Target, an Arc family DNA-binding protein from Acinetobacter (possibly one domain of it): MSDEVQFNLRIPAELKLRIAEVAKTNSRSINAEAQLRLEQSFENTKSYSEEEFEKAVNTFLEGFFTASVQACQMSIDQLHAQHGDNLIGDQKLYLEATKLMQSQYKRYLDKLPMFKKKPT

Starting design, a 64-residue minibinder: MEEYRRAVEELLEDLIRMYEEFLELFPGMPGAEVFASGLEELKAFRRFVREVSRELRREARRRR

In silico complex, binder last:
């Protein structure tokens, strides 16, 4: 027994043409293209332009690195609060690794937007 | 813009790998739990980036 059902819609002719063109480009039936787009509408809240995507990335990175610098500092402070200044073994390695991460994130913040390059 | 998206994906993969290794090497260290939250944020944003990148590549192929 098939799991598929018939779903009848009335849509503008221009929309059907747009779906048909996209389906042809993607080498699939109009039905398959429409189904895919309906499934995506429940998963994808919006479509992004390249400019919107770039802004979303830079906004995330700025927030993430800012929060990460603070988190690194909190972790360093907690480590010293619990174990003092005489750290050994894994505690010292953790301190140094965390300091390195913090320093690197501060550099990334100074260079945002990180991925832009000069036009050529 | 594909080069930009690829660079973003590579950075996220590197950060995720680094955080996973960091948490694996230092279980139970004071304050380490905040890095677990950071890892989850990175993974969520990676999913977002992958989905948007897939849609943009699909859009580019449709225009051929």
């Amino acid at each position: 027994m098939s799991d598929e059902v018939q779903f009848n819609l009335r849509i503008p002719a221009e929309l059907k043409l747009r779906i048909a063109e996209v389906a042809k480009t993607n080498s699939r039936s109009i039905n398959a293209e429409a189904q895919l787009r309906l499934e995506q509408s429940f998963e994808n809240t919006k479509s992004y332009s390249e400019e919107e995507f770039e802004k979303a990335v830079n906004t995330f990175l700025e927030g993430f690195f800012t929060a990460s610098v603070q988190a690194c500092q909190m972790s360093i402070d907690q480590l010293h609060a619990q174990h003092g200044d005489n750290l050994i073994g894994d505690q010292k390695l953790y301190l140094e690794a965390t300091k390195l991460m913090q320093s690197q994130y501060k550099r990334y913040l100074d260079k945002l937007p990180m991925f832009k390059k000069k036009p050529t | 813009m594909e080069e930009y998206r690829r660079a973003v994906e590579e950075l996220l993969e590197d950060l995720i790998r680094m955080y996973e290794e960091f948490l694996e090497l230092f279980p139970g260290m004071p304050g380490a739990e905040v890095f677990a939250s950071g890892l989850e944020e990175l993974k969520a944003f990676r999913r977002f980036v992958r989905e948007v990148s897939r849609e943009l590549r699909r859009e580019a192929r449709r225009r051929r």

The site was a largely helical stretch of the target, with a hydrophobic strip from F53 to F65 and a mixed patch around S75, Y94 and Y105. The binder lay against it with two helices and their connecting loop. All structures and changes in binding described here were computed, and none was measured.

## Round 1: F35I/V49M

Binder F35 packed against target C72, S75 and M101, and binder V49 against target F53. Swapping both was predicted to be strongly deleterious, so the starting sequence remained the working design. M49 still met F53, but I35 only grazed M101. The shorter, branched side chain probably left the ring's space unfilled, though neither swap was tested alone.

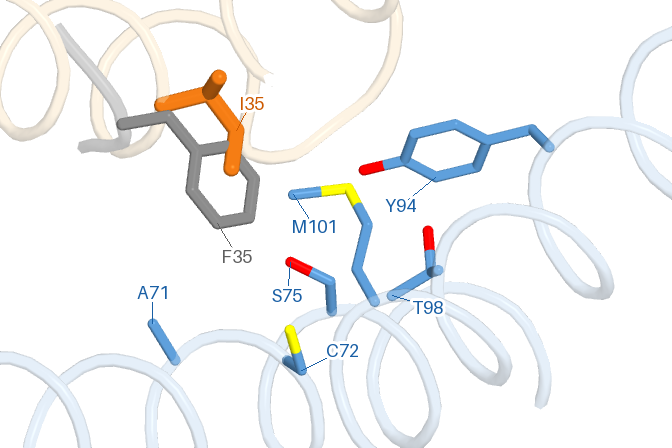
F35I near target C72, S75 and M101, with the old side chain gray, the new one orange and target residues blue. Dashes in these pictures mark polar contacts in a single prediction; the description keeps to bonds found in a majority of the models.

## Round 2: F48W/R62K

Binder F48 rested on target Y48, F53 and A56, while R62 had no stable partner. The pair was predicted to be neutral and was set aside. W48 kept the same neighbors and K62 stayed free, suggesting room for a larger ring.

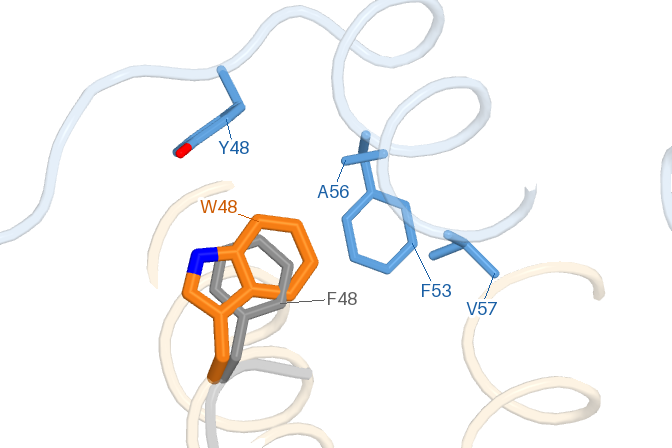
F48W beside target Y48, F53 and A56.

## Round 3: M18F/V52E

Binder M18 touched target M101 and Y105, and binder V52 touched target Y48 and F53. By the model, the variant was about as likely to bind, and it was not kept. F18 retained only M101 and E52 only F53, so the lost packing apparently mattered little or was offset.

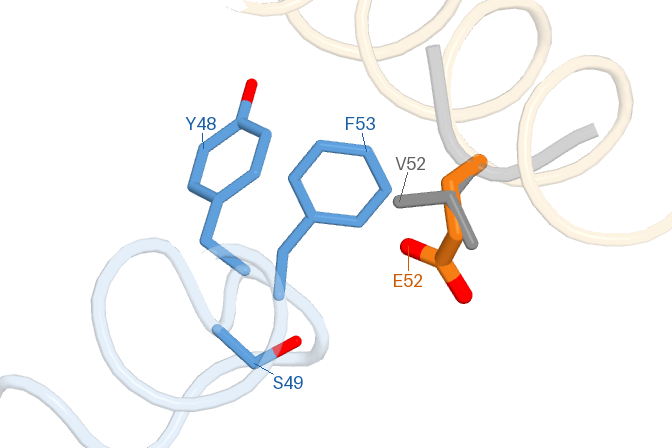
V52E near target Y48 and F53.

## Round 4: L25R/E55Q

Neither L25 in the binder's first helix nor E55 in its second had a lasting target contact. The swaps were computed to be favorable and entered the working design. R25 formed a salt bridge with target D90, while Q55 lay against target S47 and hydrogen-bonded to it and to the Y48 backbone. Either new polar anchor, or both, could explain the gain.

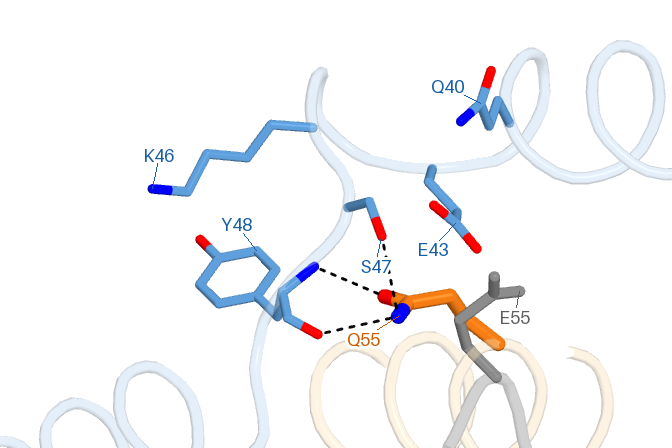
E55Q beside target K46, S47 and Y48.

## Round 5: R61K/R62S

Near the binder's C-terminus, R61 had no regular partner, and R62 now formed a salt bridge with target E39. Replacing them was predicted to be neutral, and the working design stood. Neither new residue engaged the target, which suggested that this peripheral bridge was worth little.

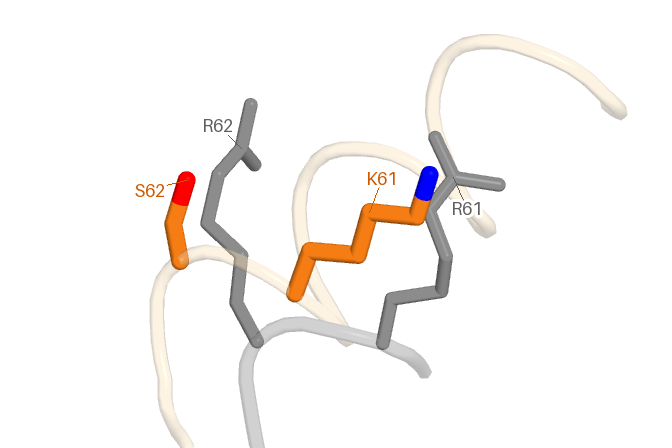
R61K/R62S, with the old binder overlaid on the new pose and no target residue close enough to draw.

## Round 6: Y19R

Binder Y19, in the first helix, packed against target F64, M101 and Y105 and hydrogen-bonded to Y105. With arginine there, the design was more likely to bind, by the model, and the swap was carried forward. R19 still touched F64 and bonded to both S68 and Y105, although binder R25 lost its bridge to target D90. A flexible hydrogen-bond donor may suit these hydroxyls better than a rigid ring.

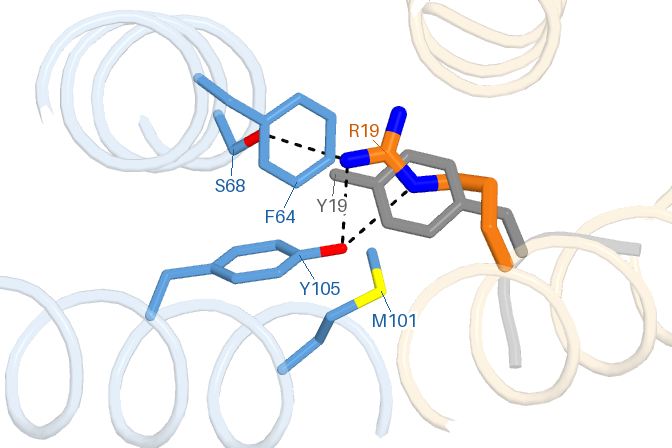
Y19R among target F64, S68, M101 and Y105.

## Round 7: E59Y

Binder E59, late in the second helix, hydrogen-bonded to target S47. Tyrosine was predicted to be neutral and was not adopted. It bonded to target Q40 instead, seemingly an even trade.

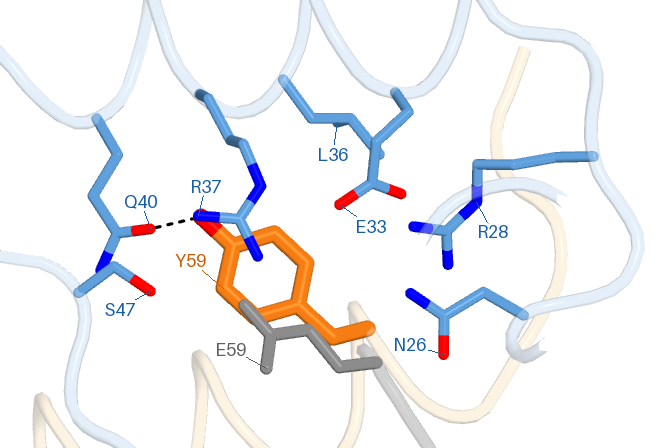
E59Y near target Q40 and S47, with the old binder overlaid on the new pose.

## Round 8: V49F

Binder V49 sat against target F53. Enlarging it was computed to make no real difference, so valine stayed. F49 also reached target V57, but binder Y4 and A7 lost contact with target F53 and F115 respectively, perhaps cancelling the benefit.

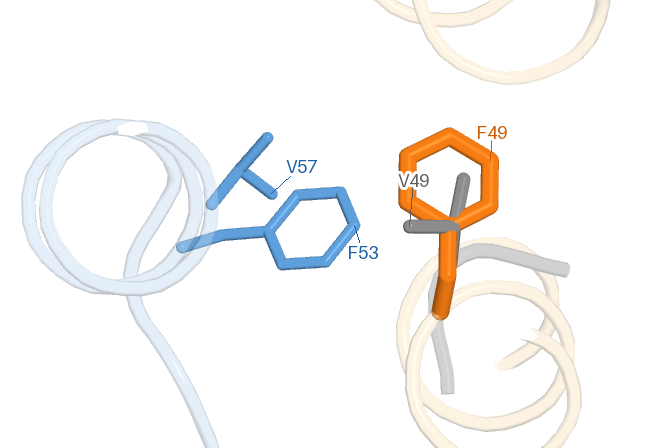
V49F beside target F53 and V57.

## Round 9: F26L/F48E

F26 in the binder's loop covered target L93, Y94 and A97, and binder F48 covered target Y48, F53 and A56. The pair was computed to be unfavorable and was dropped. L26 held only Y94, and E48 made no lasting contact. Lost aromatic packing was the likely cause, though the cost could not be divided between the sites.

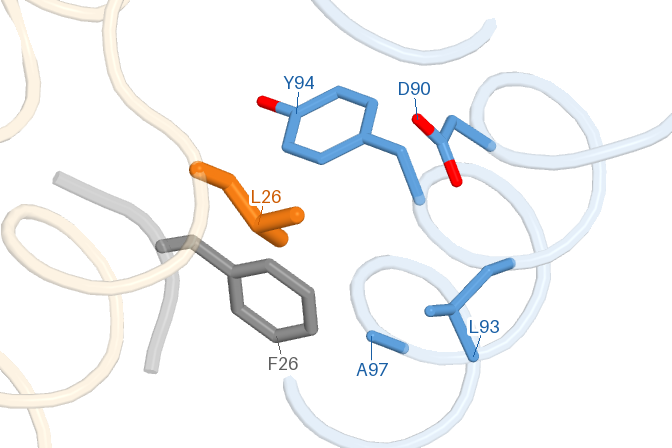
F26L near target L93, Y94 and A97.

## Round 10: M18Q/F35H

Binder M18 leaned on target Y105, and binder F35 on target A71, C72, S75 and M101. These swaps were predicted to be beneficial and joined the working design. Q18 merely brushed target Q104, while H35 kept A71 and C72 and hydrogen-bonded to S75. Salt bridges also appeared from binder R5 and R25 to target E50 and D90. A polar ring plausibly suited the serine, but its share of the gain was not isolated.

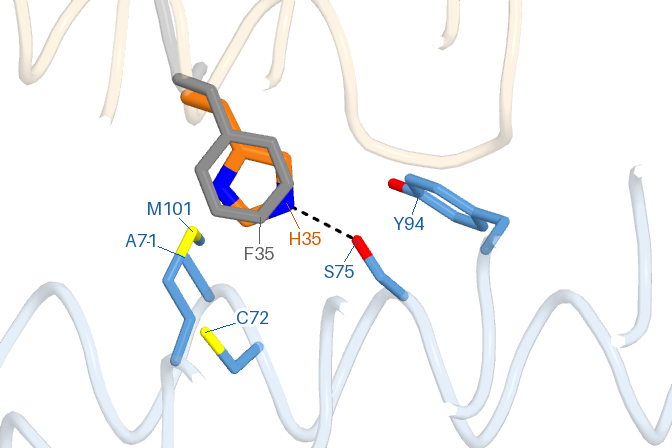
F35H beside target A71, C72 and S75.

## Round 11: Y4F

Binder Y4, early in the first helix, packed against target F53, E54 and F115. Removing its hydroxyl was predicted to be neutral, and tyrosine was retained. F4 added target V57 and M114, while binder R5 and L56 lost target E50. The hydroxyl appeared dispensable.

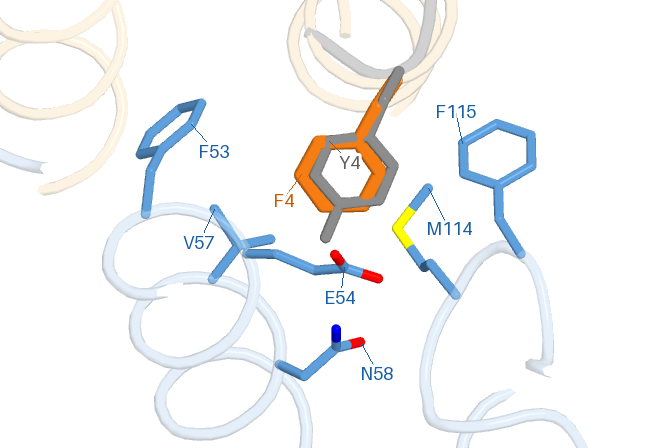
Y4F among target F53, E54, V57, M114 and F115.

## Round 12: F48W

Binder F48, still on target Y48, F53 and A56, was now swapped alone. The variant was no more or less likely to bind, by the model, and was not kept. Tryptophan met the same residues, so its extra bulk seemed to add nothing.

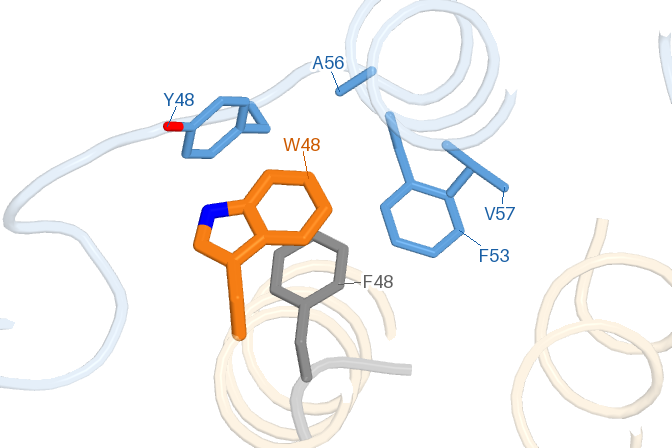
F48W near target Y48, F53, A56 and V57.

## Round 13: L56P

Binder L56, in the second helix, touched target E50. Proline was predicted to be neutral, leaving the working design unchanged. P56 did not engage the target, and neighboring Q55 lost its packing on target S47 and its bond to the Y48 backbone. Proline usually disrupts helices, so this end probably contributed modestly.

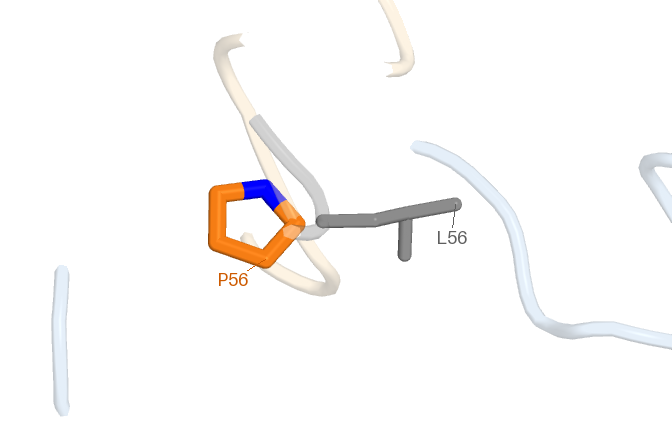
L56P, with the old binder overlaid on the new pose and no target residue close enough to draw.

## Round 14: R5P/R19Q

Binder R5 paired with target E50 and packed on F53, while binder R19 bonded to target S68 and Y105. The swaps were computed to have little net effect and were set aside. P5 kept F53 and Q19 kept the Y105 bond, suggesting that the E50 and S68 links were expendable.

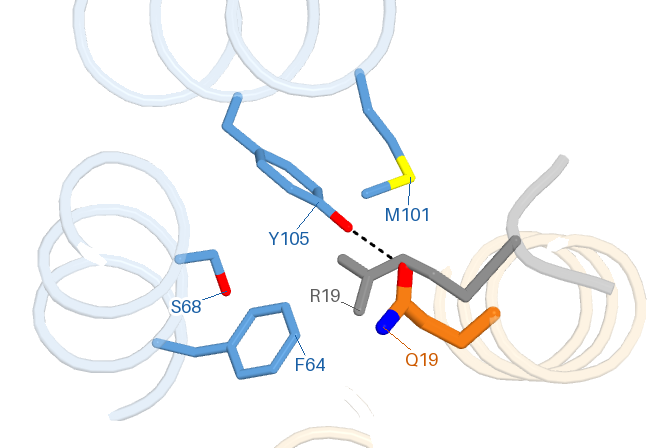
R19Q near target S68 and Y105.

## Round 15: R19G/H35F

Binder R19 bonded to target S68 and Y105, and binder H35 bonded to target S75 while touching A71 and C72. With both replaced, the design was less likely to bind, by the model, and was discarded. G19 lost hold of the target, while F35 regained M101 but could not hydrogen-bond to S75. The missing polar contacts may explain this, as may glycine's tendency to loosen a helix.

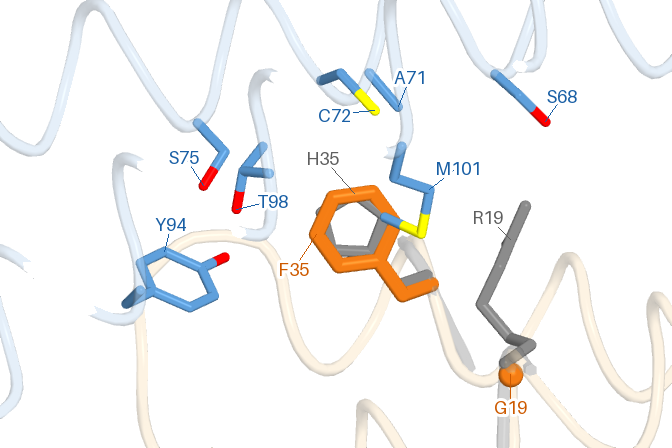
R19G/H35F near target S68, C72, S75 and M101.

## Round 16: G31I/E33D

In the binder's loop, the G31 backbone hydrogen-bonded to target Q78, while nearby E33 had no stable partner. The pair was predicted to be deleterious and was not carried forward. I31 packed against target M74 and S75 but lost the Q78 bond, and D33 stayed free. That bond had also lapsed in round 6, so strain from a branched residue in the loop seemed a likelier cause, though D33 could have contributed.

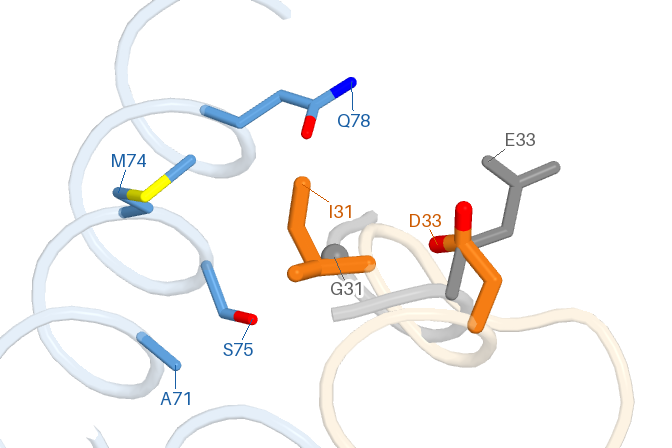
G31I/E33D near target M74, S75 and Q78.

## Round 17: L12I

Binder L12, in the first helix, only skimmed target F60. Isoleucine was predicted to be neutral, and leucine stayed. I12 grazed target L61 instead, consistent with a marginal position.

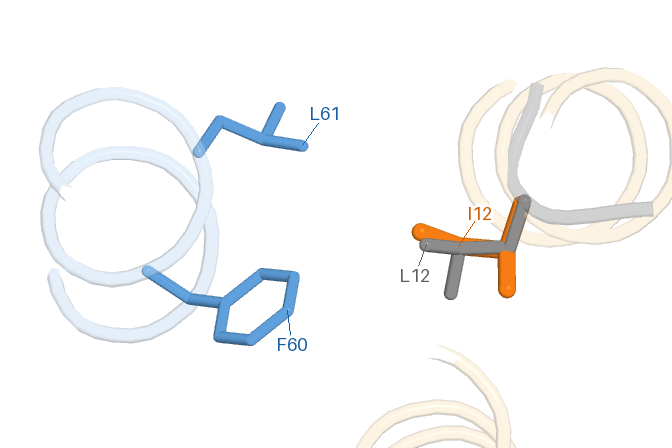
L12I near target F60 and L61.

## The final design

The best design carried M18Q/Y19R/L25R/F35H/E55Q. By the model, it was far more likely to bind than the start, and its interface was confidently predicted.

Final sequence: MEEYRRAVEELLEDLIRQREEFLERFPGMPGAEVHASGLEELKAFRRFVREVSRQLRREARRRR

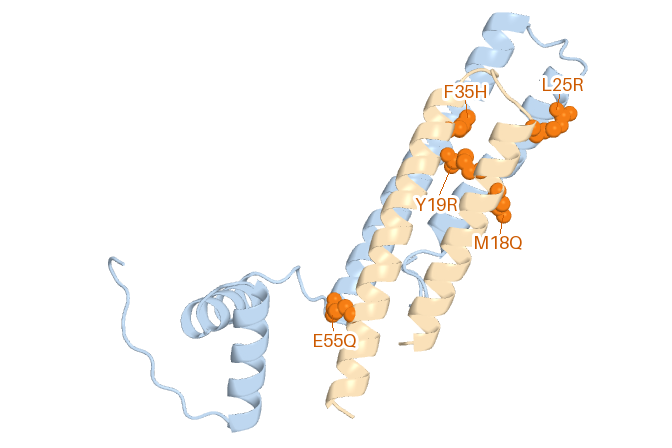
The final complex, with the target pale blue, the binder pale orange and the changed side chains as orange spheres.

## What the target wants

The predictions favored a hydrophobic core with well-placed polar partners. Binder Y4, V8, L11, L15, L42, F45 and F48 covered the target's hydrophobic strip, while binder F22 and F26 covered target Y94 and A97, though most of these were never varied. Aromatic rings suited binder positions 4, 26 and 48, and extra bulk at 48 or 49 brought no predicted gain.

The favored polar residues were arginine or glutamine at binder position 19, facing target Y105, and histidine at 35, facing target S75, which arrived together with Q18. Binder R25 near target D90 and Q55 near target S47 were likewise favored as a pair. The binder's C-terminal end tolerated considerable change.

The swaps to avoid, each computed to be unfavorable only as part of a pair, were those that removed a ring at 26, 35 or 48, stripped the side chain from 19, or put bulk in place of the loop glycine at 31.